User: The target is a DUF956 family protein from Atopobiaceae.

Target sequence: MIAPRTSRALNAQTELTTRGNLLQGPLPRPGTWELGETGIDFVPEDPARGRTQVRWEDVDEVRCDIVREHVRSLTVETVTGERAVMIAADSLGVLRTIAAHVGRDRLVDVNAAG

Starting minibinder: MTKKEKVFEYHLRDILKAMTYELVESHKKGRKDPEQTTKDVMERSIEAFEEYIKSKGWTKEEVDKYVKMLDKELKKGLKKLIKWVEKQ

Predicted complex (target, then binder):
Amino acid sequence: MIAPRTSRALNAQTELTTRGNLLQGPLPRPGTWELGETGIDFVPEDPARGRTQVRWEDVDEVRCDIVREHVRSLTVETVTGERAVMIAADSLGVLRTIAAHVGRDRLVDVNAAG
Amino acid sequence: MTKKEKVFEYHLRDILKAMTYELVESHKKGRKDPEQTTKDVMERSIEAFEEYIKSKGWTKEEVDKYVKMLDKELKKGLKKLIKWVEKQ
């Protein structure tokens, strides 16, 4: 059994690439979001850091932080309770791509109740 | 310098670095609204900092003080970054 040379990439087929930041814990990390057939793949700008990857089947809920029609961030929570905050230059594209894969019933607008 | 002041300085430094990177890259790419994602990083990072120091048991007075300080310093940094990028 041989390991793929690009074993770190999540998606063989990328549907959206946009730059942004991952906020996991208290500090933002710049990089690139790659969303595709398998899931969400964050490629950090700093090559010493590893990718953060979430498969679509592992997504439990996506909290959408929408302020004045702008998607400021998206918080992806996995079925194991792990959380990743997505900040993206093409935040609407990211939202639409996520919705297409996980369904709108998993998306929650955190500011709609206010 | 106290431990809490060190925490504040580390967060301020690292948030500014992320904002700098984002603004410079957005400007390089000629994006229509090059400041928007940088502002998103700033605002969301202030909220994450607040959550973090609350989870560490900082007092309400300390939380209010340091969150206001962070907001002020990051807004100052953003203005300087925008001017610097426009000069390049």
């Amino acid at each position: 059994m041989i390991a793929p040379r690009t074993s770190r990439a999540l998606n063989a087929q990328t549907e959206l690439t946009t730059r942004g930041n991952l906020l996991q814990g208290p500090l933002p990390r710049p990089g690139t979001w790659e969303l595709g057939e398998t899931g969400i793949d964050f490629v950090p700008e700093d090559p010493a850091r590893g990718r953060t990857q979430v498969r679509w089947e592992d997504v439990d809920e996506v909290r959408c932080d929408i302020v004045r029609e702008h998607v400021r961030s998206l918080t992806v929570e996995t079925v194991t309770g792990e959380r990743a905050v997505m900040i993206a230059a093409d935040s609407l594209g990211v939202l639409r791509t996520i919705a297409a894969h996980v369904g709108r019933d998993r998306l929650v607008d955190v500011n709609a109740a206010g | 310098m106290t431990k809490k002041e060190k925490v504040f300085e580390y967060h301020l430094r690292d948030i500014l670095k992320a904002m700098t990177y984002e603004l410079v890259e957005s400007h390089k790419k000629g994006r229509k609204d090059p400041e928007q994602t940088t502002k998103d990083v700033m605002e969301r990072s202030i909220e994450a900092f607040e959550e973090y120091i609350k989870s560490k048991g900082w007092t309400k007075e300390e939380v209010d003080k340091y969150v206001k300080m962070l907001d002020k310093e990051l807004k100052k940094g953003l203005k300087k970054l925008i001017k610097w990028v426009e000069k390049q």

All structures and changes in binding discussed here are computed, not measured. What happens with glutamate in place of the binder's Arg31?

Reply: Predicted affinity is higher, and this mutant becomes the reference. Arginine in this binder loop rests against target Ala89, whereas glutamate forms a salt bridge with target Arg19. That attraction probably outweighs any repulsion from binder Lys29, now also near Arg19.

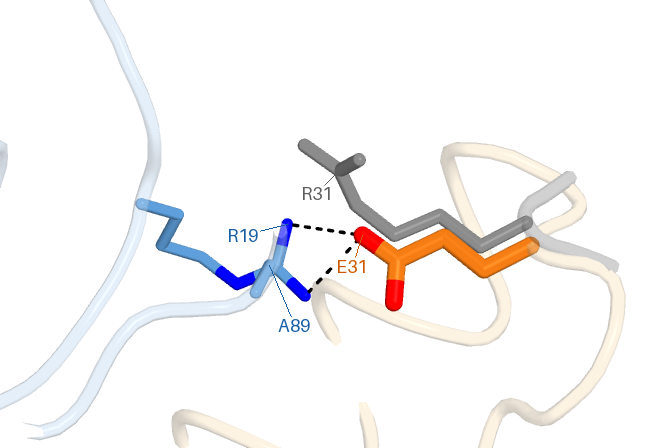
Glutamate (orange) in place of Arg31 (gray), with target Arg19 and Ala89 (blue). Here and below, any dashes link polar atoms that lie close in one sampled model; the text follows the consensus of the predictions, so the two can differ.

User: What about isoleucine in place of Glu25, aspartate in place of Thr37 and glutamate in place of Tyr52?

Reply: Predicted binding is much weaker. In the reference, Glu25 meets target Arg19, Thr37 grazes target Ile87, Ala88 and Ala89, and Tyr52 covers target Pro26. The mutant cannot be placed reliably, but new charges beside those nonpolar residues may be costly.

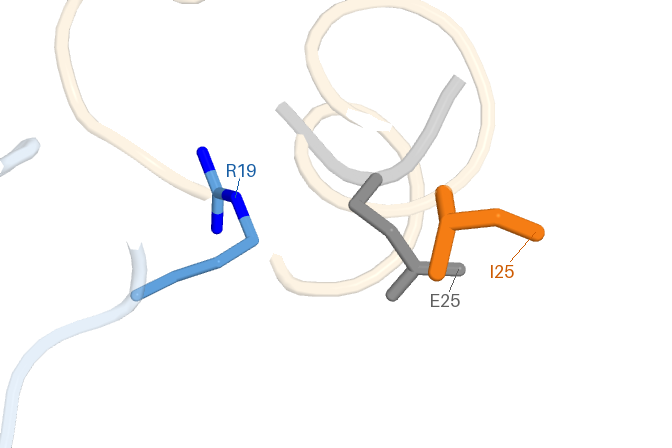
Isoleucine in place of Glu25, overlaid on the reference pose beside target Arg19.

User: And tryptophan in place of Glu47?

Reply: This is predicted to destabilize the complex greatly. Glu47, on the binder's second helix, pairs with target Arg72 despite lying near target Asp65. Tryptophan's position is uncertain; lost charge, added bulk or both could be responsible.

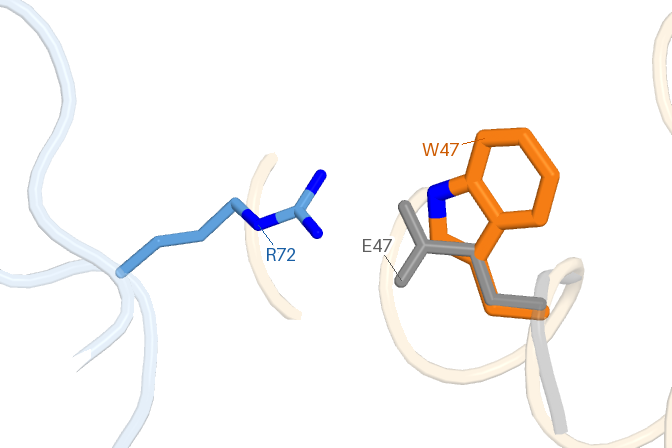
Tryptophan in place of Glu47, overlaid on the reference pose beside target Arg72.

User: Phenylalanine in place of Tyr10, valine in place of Ala18 and tryptophan in place of Phe49?

Reply: Predicted affinity is far lower. Tyr10 lies against target Leu27 and Ala18 against target Pro28, while Phe49 has no lasting target contact. Crowding is conceivable, but without a dependable mutant structure the contacts leave this unexplained.

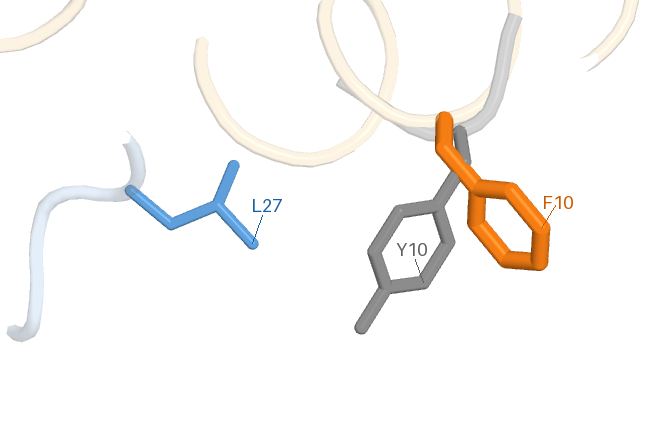
Phenylalanine in place of Tyr10, overlaid on the reference pose beside target Leu27.

User: What does arginine in place of Glu22 do?

Reply: It makes predicted binding much weaker. Glu22, on the first helix, forms a salt bridge with target Arg19 and a hydrogen bond with target Asn21. No clear arrangement emerges for the mutant, though reversing the charge probably turns attraction into repulsion.

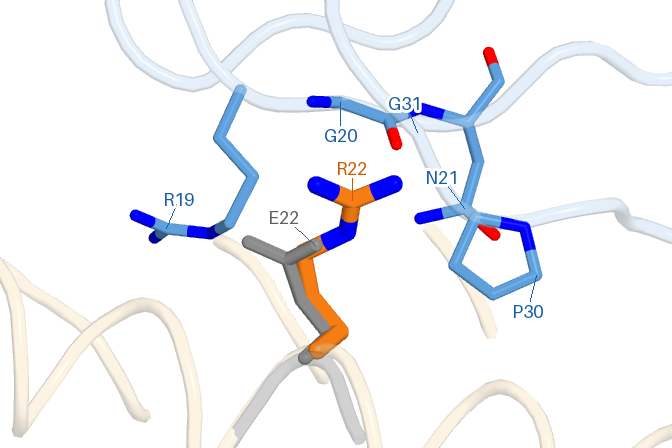
Arginine in place of Glu22, overlaid on the reference pose near target Arg19, Asn21 and Pro30.

User: Leucine in place of His11, tryptophan in place of Glu25 and isoleucine in place of Arg44?

Reply: Predicted affinity is lower. Leucine keeps histidine's contact with target Pro26 but loses Leu27. Isoleucine still touches target Ser73 but gives up arginine's hydrogen bond to it and the contact with target Val85. Tryptophan stays against target Arg19, whose salt bridge to binder Glu31 disappears. Any of these losses could contribute.

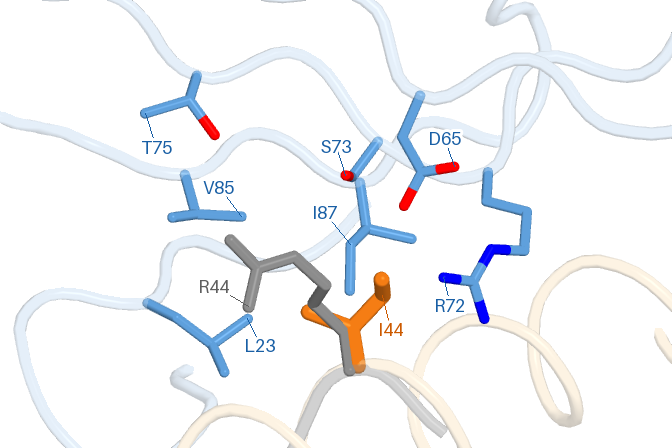
Isoleucine in place of Arg44, with target Arg72, Ser73, Val85 and Ile87.

User: How about aspartate in place of Glu43 and asparagine in place of Ala48?

Reply: The pair is predicted to destabilize the complex. Aspartate preserves the salt bridge to target Arg72. Asparagine trades alanine's packing against target Leu23 and Pro26 for a hydrogen bond to the target's Gly25 backbone. Hydrogen bonds gained here and elsewhere apparently cannot offset reduced packing along that loop and the loss of binder Glu31's salt bridge.

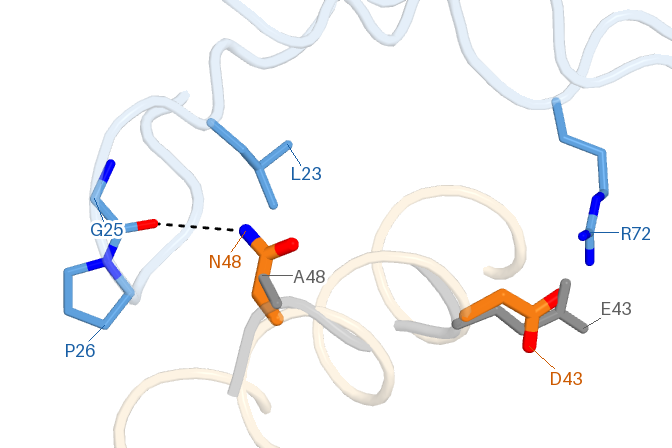
Asparagine in place of Ala48 and aspartate in place of Glu43, with target Leu23, Gly25, Pro26 and Arg72.

User: Tryptophan in place of both Glu25 and Asp40?

Reply: Predicted binding is far weaker. Binder Trp40 reaches target Ile87 but lacks aspartate's hydrogen bond to target His70. Trp25 remains against target Arg19, which loses its packing with binder Glu22 and its salt bridge with binder Glu31. Extra bulk seems a poor exchange for these interactions.

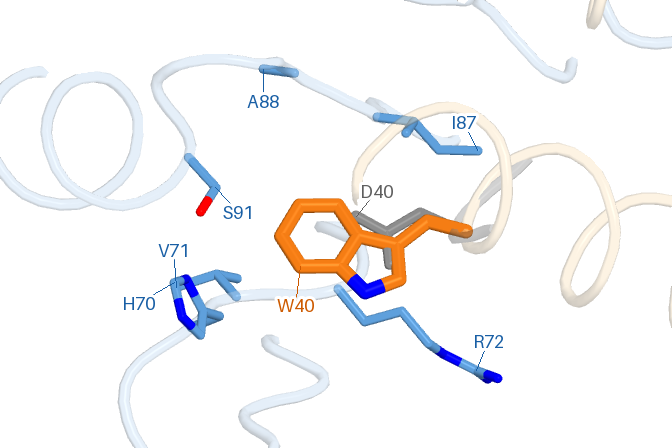
Tryptophan in place of Asp40, with target His70, Arg72 and Ile87.

User: Glutamine in place of Glu25 and lysine in place of Glu47?

Reply: Predicted affinity is much lower, and the mutant's placement is unresolved. The original glutamates face target Arg19 and Arg72, respectively. Lysine might suit target Asp65, but like the earlier tryptophan at position 47, it cannot form a salt bridge with Arg72, which may matter more.

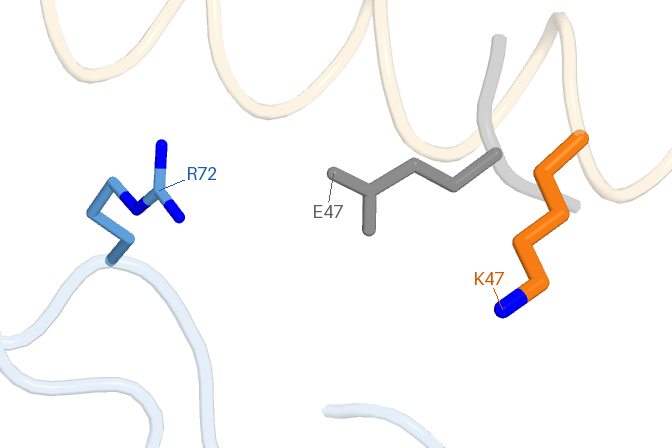
Lysine in place of Glu47, with target Arg72.

User: What about tryptophan in place of both Ala18 and Ser45, with isoleucine in place of Val41?

Reply: Together they are predicted to destabilize the complex severely. The original side chains gather around target Pro28, with Val41 also touching target Asn21 and Ile87. Larger ones probably leave the proline too little room, although no trustworthy structure shows this.

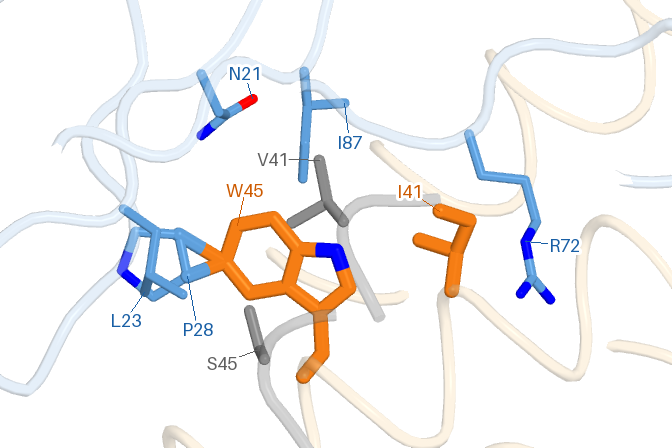
Tryptophan in place of Ser45 and isoleucine in place of Val41, with target Asn21, Leu23, Pro28 and Ile87.

User: And arginine in place of Tyr21?

Reply: Predicted affinity is about the same, so the reference stands. Both side chains lie against target Pro30 and Glu45, and arginine adds a salt bridge to the latter. That gain may be cancelled as binder Glu25 comes near the same acid and binder Glu31 loses its salt bridge.

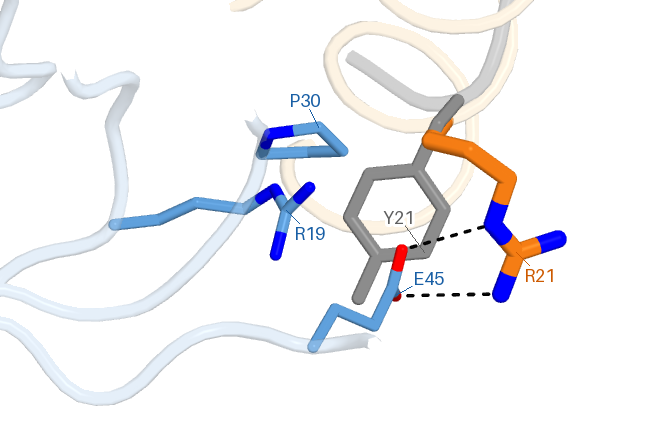
Arginine in place of Tyr21, with target Arg19, Pro30 and Glu45.

User: Isoleucine in place of Tyr10, arginine in place of Glu25 and glutamine in place of Glu43?

Reply: Predicted binding is much weaker. Isoleucine loses tyrosine's contact with target Leu27, and glutamine only brushes target Arg72, where glutamate formed a salt bridge. The new arginine pairs with target Glu45 but puts positive charge against target Arg19. The cost may be shared among the mutations.

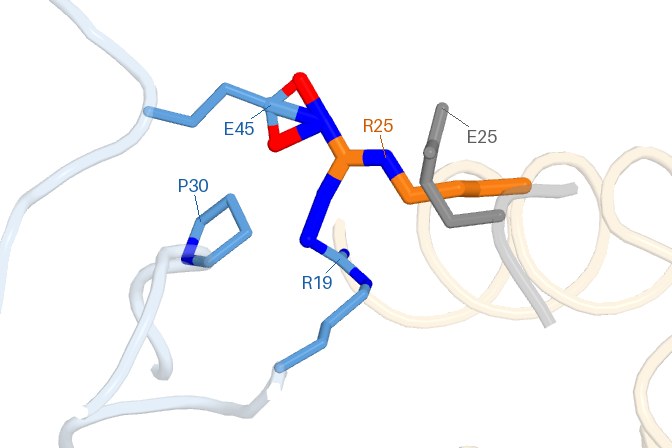
Arginine in place of Glu25, with target Arg19, Pro30 and Glu45.

User: Glutamine in place of Ser26, alanine in place of Ser45 and lysine in place of Glu47?

Reply: Predicted affinity is far lower, with no reliable picture of the new contacts. In the reference, Ser26 hydrogen-bonds to target Arg19 and Ser45 touches target Pro28. Losing Glu47's pairing with target Arg72 is a plausible cause, consistent with the earlier mutants there.

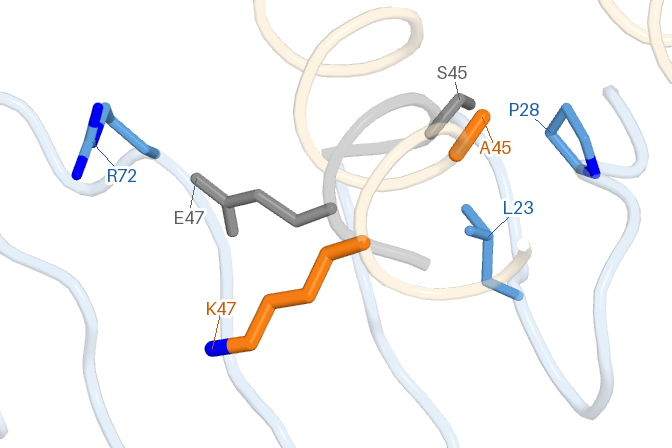
Alanine in place of Ser45 and lysine in place of Glu47, with target Leu23, Pro28 and Arg72.

User: Tryptophan in place of Glu25, serine in place of Thr37 and glutamine in place of Asp40?

Reply: These are predicted to destabilize the complex greatly. Glu25 normally meets target Arg19, Thr37 skims the target around Ala88, and Asp40 hydrogen-bonds to target His70 beside Arg72. The new geometry is uncertain, but removing acids next to both target arginines may be the problem.

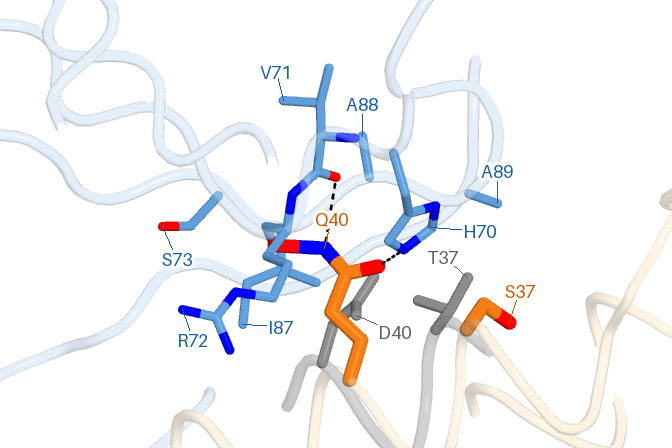
Glutamine in place of Asp40 and serine in place of Thr37, with target His70, Arg72, Ile87 and Ala89.

User: How about threonine in place of Glu22 and isoleucine in place of Arg44?

Reply: Predicted binding is stronger, making this the reference. Threonine keeps the hydrogen bond to target Asn21, although target Arg19 loses its salt bridges to binder positions 22 and 31. Isoleucine removes a positive charge near target Arg72 and sits against target Leu23 and Ile87, a plausible hydrophobic match. It also appears in an earlier mutant with lower predicted affinity, and neither mutation can be credited alone.

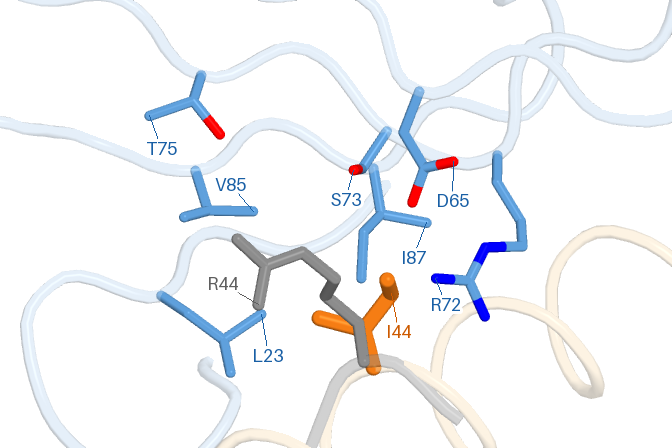
Isoleucine in place of Arg44, with target Leu23, Arg72, Ser73 and Ile87.

User: Glutamate in place of Asp14, glycine in place of Ser26 and leucine in place of Gln36?

Reply: The combination is predicted to stabilize the complex and becomes the reference. Glutamate keeps the contact with target Leu27, leucine keeps that with target His70, and glycine drops serine's faint contact with target Arg19. Binder Glu31 regains its salt bridge to Arg19, which may help, but the contacts do not single out a mutation.

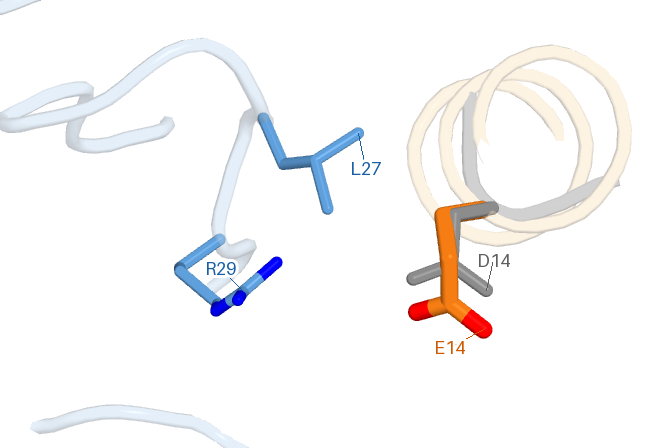
Glutamate in place of Asp14, with target Leu27 and Arg29.

User: Phenylalanine in place of Tyr21 and leucine in place of Glu25?

Reply: Predicted affinity is essentially unchanged, so neither is kept. Phenylalanine meets target Pro30 and Glu45 as tyrosine does, and leucine takes over the contact with target Arg19. The hydroxyl and the charge appear dispensable in this combination.

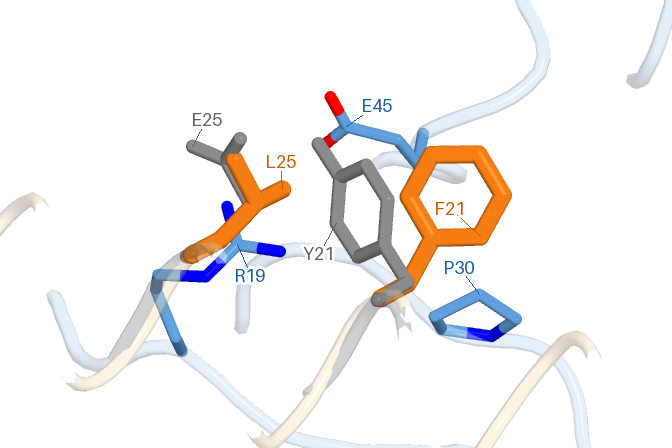
Phenylalanine in place of Tyr21 and leucine in place of Glu25, with target Arg19, Pro30 and Glu45.

User: Which design is best overall, and what does this target want from a binder?

Reply: The best carries Glu14, Thr22, Gly26, Glu31, Leu36 and Ile44. Its predicted binding is much stronger than the starting design's, and its interface is modelled with confidence.

Its sequence: MTKKEKVFEYHLREILKAMTYTLVEGHKKGEKDPELTTKDVMEISIEAFEEYIKSKGWTKEEVDKYVKMLDKELKKGLKKLIKWVEKQ

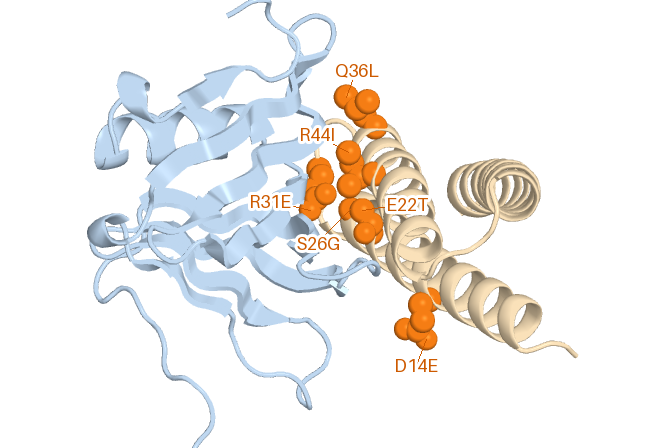
The final complex, with the target pale blue, the binder pale orange and side chains that differ from the start as orange spheres.

The predictions favor a binder that fits closely around the target's Pro26, Leu27 and Pro28 loop. Binder Tyr10, His11, Ile15 and Tyr52 supply packing, while Ala18, Val41, Ser45 and Ala48 appear best kept compact. Isoleucine at binder position 44 fits against target Leu23 and Ile87, at least alongside Thr22, which hydrogen-bonds to target Asn21.

Around that core, they favor acidic binder residues: Glu31 facing target Arg19, Asp40 at target His70, and Glu43 and Glu47 at target Arg72. Binder position 21 accepts either an aromatic ring or arginine. They argue against positive charge at binder positions 22, 25 and 47, and against tryptophan at 25, 40 and 47 or around target Pro28, though much of that evidence comes from combined mutations.